# A nanobody against the ATP-cone domain of NrdR

The nanobody covered a largely helical surface on the ATP-cone domain of the transcriptional repressor NrdR from Salmonella paratyphi B. Aromatic and aliphatic side chains lay there among basic and polar ones, with strands and loops completing the site. All structures and binding effects described here were predicted by computation, and none was measured.

Target sequence: PRVIKSNDVREPFNEDKLRSGMLRALEKRPVSADDVEMALNHIKSQLRATGEREVPSKMIGNLVMEQLKKLDKVAYIRFASVYRSFEDIKD

Starting nanobody: QLQLVESGGGLVQAGGSMRLSCAASGFSSDGLMGWHRQAPGKQRELVAKIRGGRTSYDDSVKGRFTISRDNTKNTVYLQMNSLKVEDTAVYYCAALEEDDYVPREYWGQGTQVTVSS

In silico complex, binder last:
Amino acid sequence: PRVIKSNDVREPFNEDKLRSGMLRALEKRPVSADDVEMALNHIKSQLRATGEREVPSKMIGNLVMEQLKKLDKVAYIRFASVYRSFEDIKD
Amino acid sequence: QLQLVESGGGLVQAGGSMRLSCAASGFSSDGLMGWHRQAPGKQRELVAKIRGGRTSYDDSVKGRFTISRDNTKNTVYLQMNSLKVEDTAVYYCAALEEDDYVPREYWGQGTQVTVSS
């Protein structure tokens, strides 16, 4: 599918970008490359299952959060904390 | 690649003013940017953040510090007035890039601010 970015620009889904992001989020954590690839494949399957031609980038971020929770609790907490810290600016 | 470069730090007397700059390159959105500081022996703490036209400040600097952004220059500023010795710290510029599927925080190298009495 195509990805709708935060600036409303569309781009093709980029698997290498997803892989790099996940590896960065799991840096120095006890998670094998095989487990990361399995999680990446699961996210791709979930995107195909939506049947949508275009998906918002936030949806991909949510799928990543779900996979990080399964892979490593410390990485998940760190990711969620960073995300919420920057999202707290309201109004 | 997004890159943050701070400038403007140095030595200043208590009660004085100083303006920090953070030039961002490769940053492609109106994303969240901010300033953090770390005093000797203490944990890094948020000082101010800006997203679009909205700003937020830590209570310890409210009324004295002003964060602003010049989108034409991709630069974020921290105007620091009425400086106190307890403001002495390394100040770090930070940004959150949300367009990479997995949000990534970016940090500058830091700039030293020393407030003498």

Residues are numbered sequentially along each chain, without an antibody numbering scheme. In each round, a script mutated the working design, the best found so far, and the variant was compared with it.

## CDR3 and CDR2 along the target's helices and tail

Round 1 combined D58S, at a CDR2 position with no stable target contact, and P103I, replacing a CDR3 proline that lay against target F79 and Y83. The pair was expected to help binding and was carried forward. I103 touched target Y83, binder L96 gained target V82, and S58 stayed unengaged. Removing proline may have freed the loop's backbone, although neither mutation was tested alone.

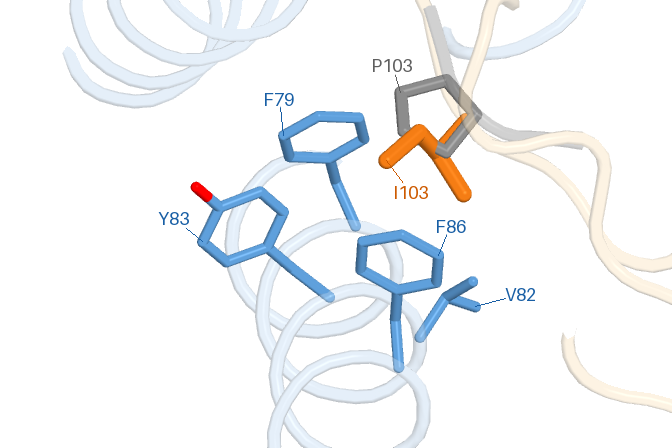
P103I near target F79, V82, Y83 and F86, with the old side chain gray, the new one orange and target residues blue. These views use one predicted model apiece and draw its polar contacts as dashes; some don't hold up in repeat predictions, and the text doesn't count them.

Round 2 made V102L, lengthening a valine that touched target G21, M22, V64 and F79 and formed a backbone hydrogen bond to target R24. This was expected to hurt greatly. The variant could not be placed reliably, so it was unclear whether the extra bulk crowded the loop as then arranged.

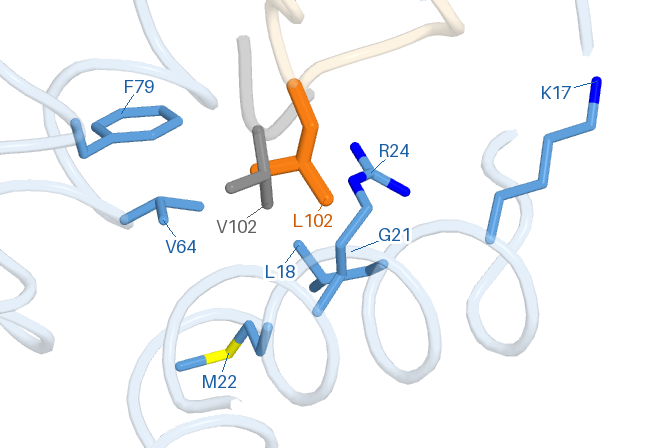
V102L among target G21, M22, R24, V64 and F79.

Round 3 replaced two binder arginines through R51W and R104Q. R51 had touched target I89 and K90, and R104 target R24, so each sat near another positive charge. The combination was expected to hurt, and no dependable pose emerged. Any relief of repulsion apparently failed to offset other costs.

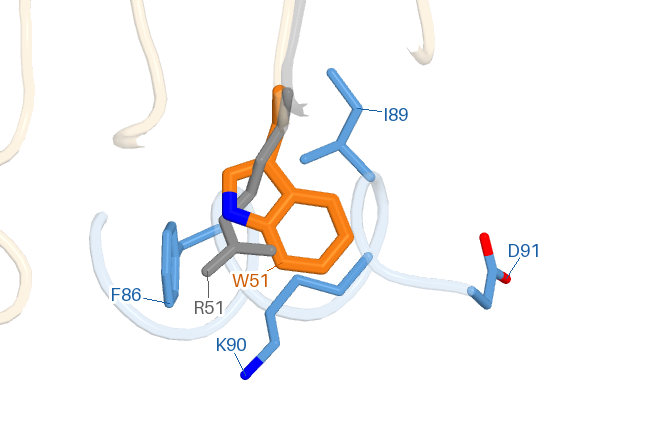
R51W beside target F86, I89, K90 and D91.

In round 4, E98N shortened and neutralized a CDR3 glutamate resting on target S6 and F86. The mutation was expected to hurt. Asparagine may have lacked the necessary reach or charge, but its contacts could not be assigned.

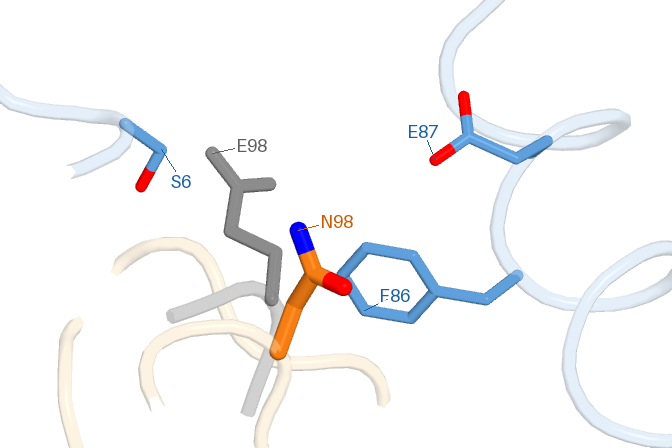
E98N near target S6, F86 and E87.

Round 5 introduced R104F, putting an aromatic ring where the binder's arginine had met target R24. It was expected to hurt binding. Phenylalanine touched target R24 and A25, but binder D99 lost a hydrogen bond to target S57, suggesting a cost elsewhere in the loop.

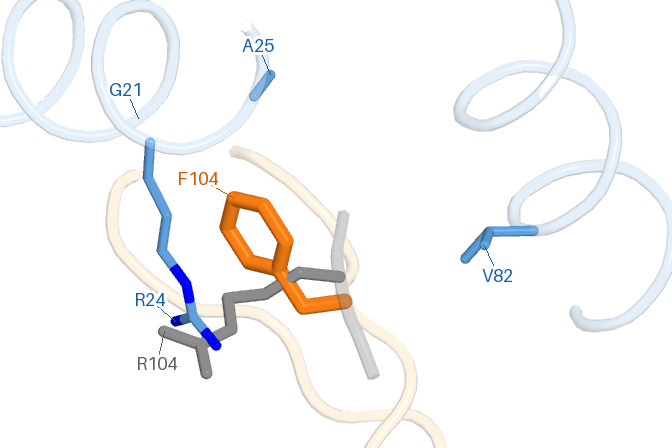
R104F with target G21, R24, A25 and V82.

Round 6 tested V102T at the valine facing target G21, M22, V64 and F79. Threonine was expected to hurt severely, and the binder's placement became uncertain. Since it nearly matches valine in shape, the likely problem was burying a hydroxyl among nonpolar groups.

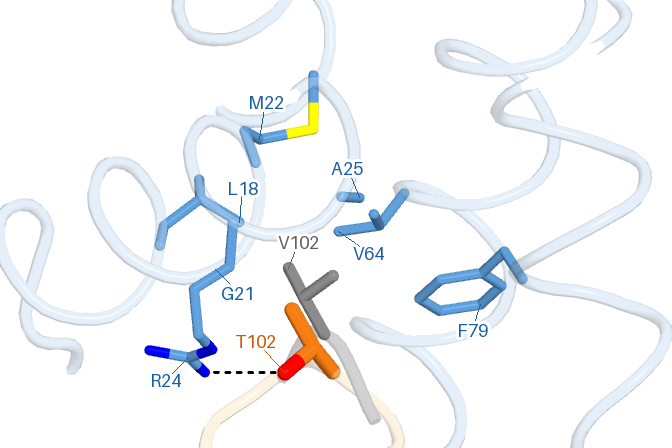
V102T among target L18, G21, M22, V64 and F79.

Round 7 paired R51G, removing the side chain that met target I89 and K90, with I103L, at the contact with target Y83. Together they were expected to hurt. With no trustworthy pose, the effect could not be divided between them.

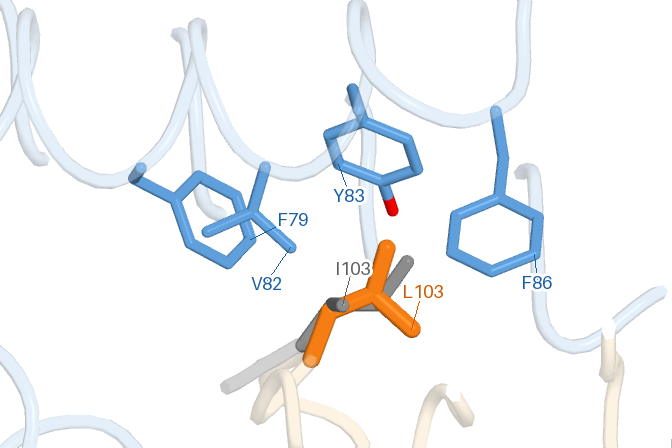
I103L beside target F79, V82, Y83 and F86.

In round 8, R51E reversed the binder's charge next to target I89 and K90. The reversal was expected to hurt badly and left the binding geometry unresolved. Glutamate could in principle attract the lysine, so charge pairing with K90 seemed a poor guide to this position.

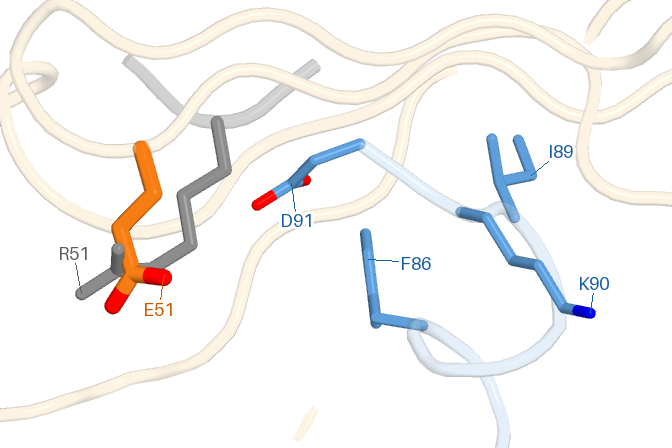
R51E near target F86, I89, K90 and D91.

## The aromatic contacts of CDR3

Round 9 combined K49N and Y101L. Binder K49 had touched target I89, while Y101 nestled among target V3, F13, N14, K17, L18 and I60 and hydrogen-bonded to the N14 backbone. The pair was expected to hurt greatly, and no reliable complex resulted. Losing tyrosine's broad ring and hydroxyl was a plausible cause, though K49N may have contributed.

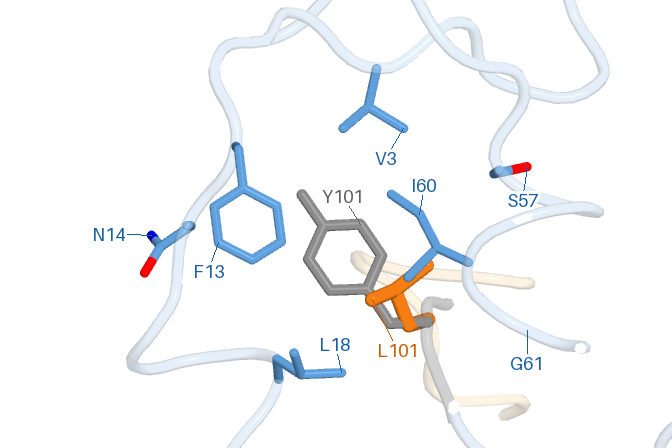
Y101L among target V3, F13, N14, L18 and I60.

Round 10 joined G31A, at a CDR1 glycine without lasting target contact, to I103L, at the isoleucine against target Y83. This variant was expected to help and became the working design. The binder shifted, and L103 touched target V82, Y83 and F86, with a backbone hydrogen bond to Y83. Binder K49 and R51 gained hydrogen bonds to the backbones of target S85 and F86, respectively, and R54 reached target I89, while binder D99 released target K5 and S6.

Leucine branches farther from the backbone than isoleucine, which may have suited this aromatic surface. A31 made no stable contact but could have acted through loop shape, so neither mutation could be credited alone.

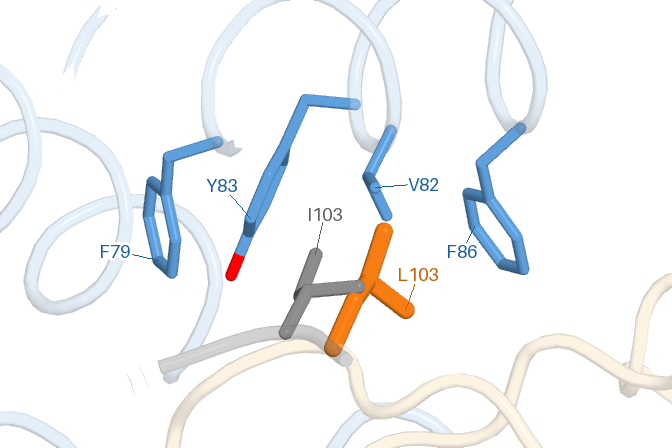
I103L with target F79, V82, Y83 and F86.

Round 11 made L96I, at a leucine on target V82 and F86, and Y101S, at the tyrosine that filled the pocket around target F13, L18 and I60 and hydrogen-bonded to target E11 and N14. Their joint effect was expected to hurt. I96 kept the leucine's partners, whereas S101 only grazed target L18, S57 and I60. Binder D100 and V102 also lost target S20 and G21, respectively, suggesting that the tyrosine had anchored its neighbors.

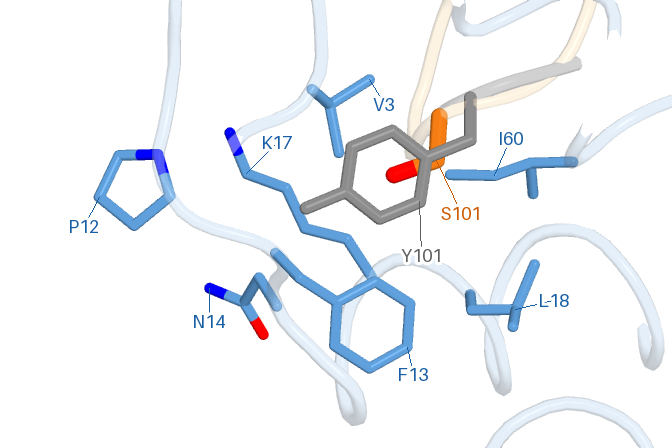
Y101S among target V3, F13, N14, K17, L18 and I60.

## The surfaces around target R24 and F86

Round 12 applied R104F to the current working design, in which the arginine still lay against target R24. Here it was expected to hurt severely. The ring touched target G21, R24 and A25, and binder Y106 gained a hydrogen bond to R24. However, binder D100 lost its salt bridge and D99 its backbone hydrogen bond to that arginine, while E98 lost a bond to the target S6 backbone. These polar losses probably outweighed the added packing.

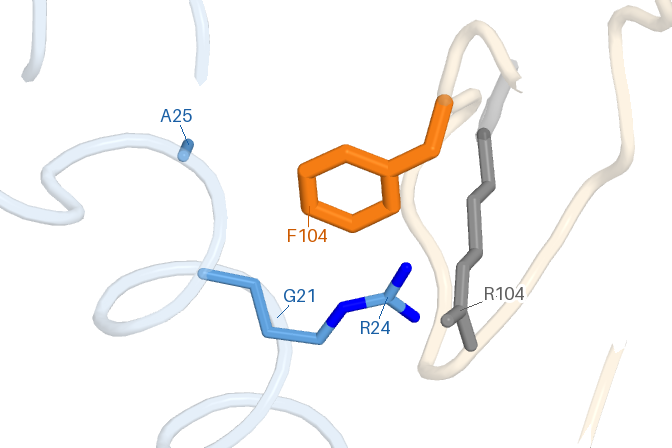
R104F beside target G21, R24 and A25.

Round 13 changed two binder leucines through L32R and L103F. Both had touched target F86, and L103 also V82 and Y83. The mutations were expected to hurt substantially. In a shifted pose, R32 hydrogen-bonded to target Y83, F103 met target F79, V82 and Y83, and CDR2 lost its bonds to the target S85 and F86 backbones. Either larger side chain might have displaced the binder.

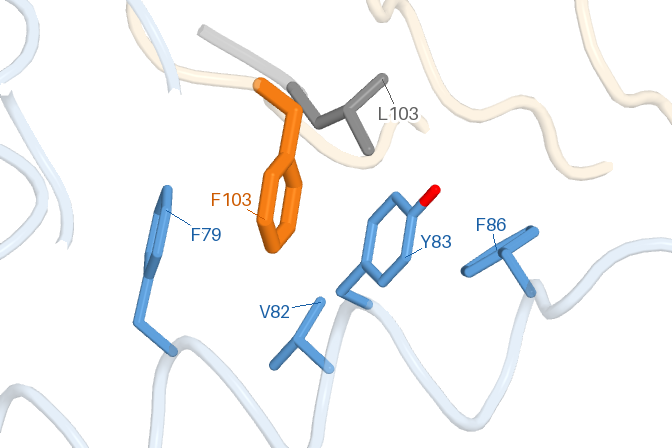
L103F near target F79, V82, Y83 and F86.

Round 14 brought R51H and E98Q. Binder R51 had touched target F86 and I89 and bonded to the F86 backbone, while E98 hydrogen-bonded to target S6 and S57. The two were expected to hurt. H51 touched target I89 and K90, and Q98 target S6 and F86, but neither retained those hydrogen bonds. Binder K49 also lost its bond to target S85, so weaker polar anchoring was a likely explanation.

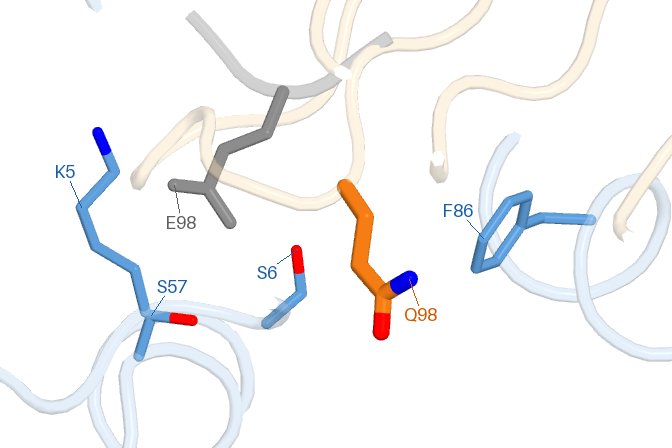
E98Q with target K5, S6, S57 and F86.

Round 15 tested L96I alone, at the leucine against target V82 and F86. It was expected to help greatly and was retained. Isoleucine touched the same residues. Binder E98 gained packing with target K5 and Y101 with target E11, while losses included the salt bridge from binder E105 to target R78. These contacts did not explain so large an effect, though branching near the backbone may have steadied CDR3. The result implicated Y101S as the harmful mutation in round 11.

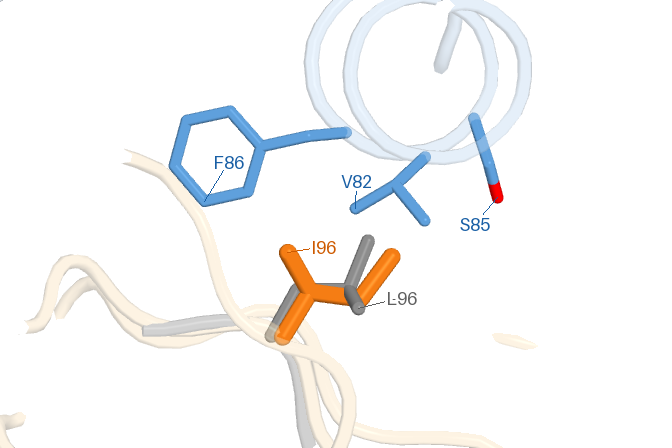
L96I beside target V82, S85 and F86.

Round 16 combined S58D, restoring aspartate at a position without stable target contact, and V102L, at the valine on target G21, V64 and F79. Binding was expected to stay about the same, and the working design was kept. L102 held those contacts and added target I60, while D58 remained unengaged. The contrast with round 2 suggested that tolerance for leucine depended on the rest of the binder.

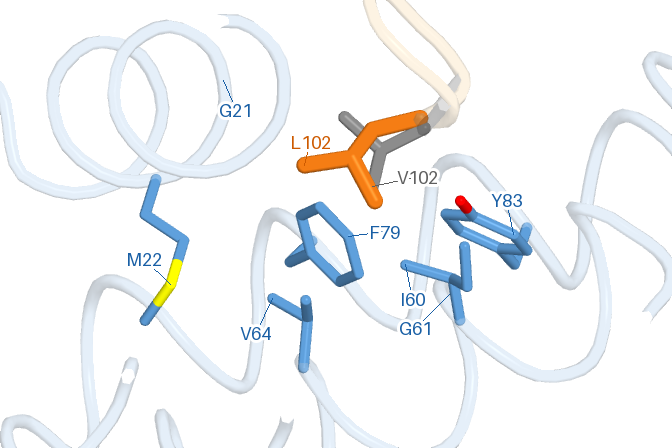
V102L among target G21, I60, V64 and F79.

## The whole interface

The best design came from round 15 and carried G31A, D58S, L96I and P103L relative to the start. Together these were expected to help binding greatly, and the interface was modelled with confidence.

Final nanobody: QLQLVESGGGLVQAGGSMRLSCAASGFSSDALMGWHRQAPGKQRELVAKIRGGRTSYSDSVKGRFTISRDNTKNTVYLQMNSLKVEDTAVYYCAAIEEDDYVLREYWGQGTQVTVSS

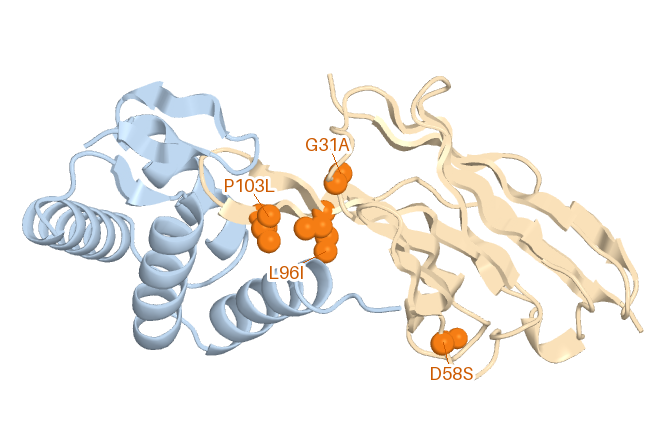
The final complex, with the target pale blue, the binder pale orange and side chains differing from the start as orange spheres.

The predictions favored a binder whose CDR3 set a tyrosine at 101 into the pocket around target F13, L18 and I60, followed by an aliphatic residue at 102, most consistently valine. Against target V82, Y83 and F86, they favored isoleucine at 96 and a design with leucines at 32 and 103, the latter arriving together with A31.

Around this core, they favored keeping binder E98 for hydrogen bonds to target S6 and S57, D99 and D100 for salt bridges to target R24, and K49 and R51 for bonds to the backbone around target S85 and F86. They disfavored a small polar residue at 101, threonine at 102, and the bulkier pairing of R32 with F103. They also argued against replacing binder R51 or R104 merely because a positive charge lay nearby, since every variant that did so was expected to hurt binding.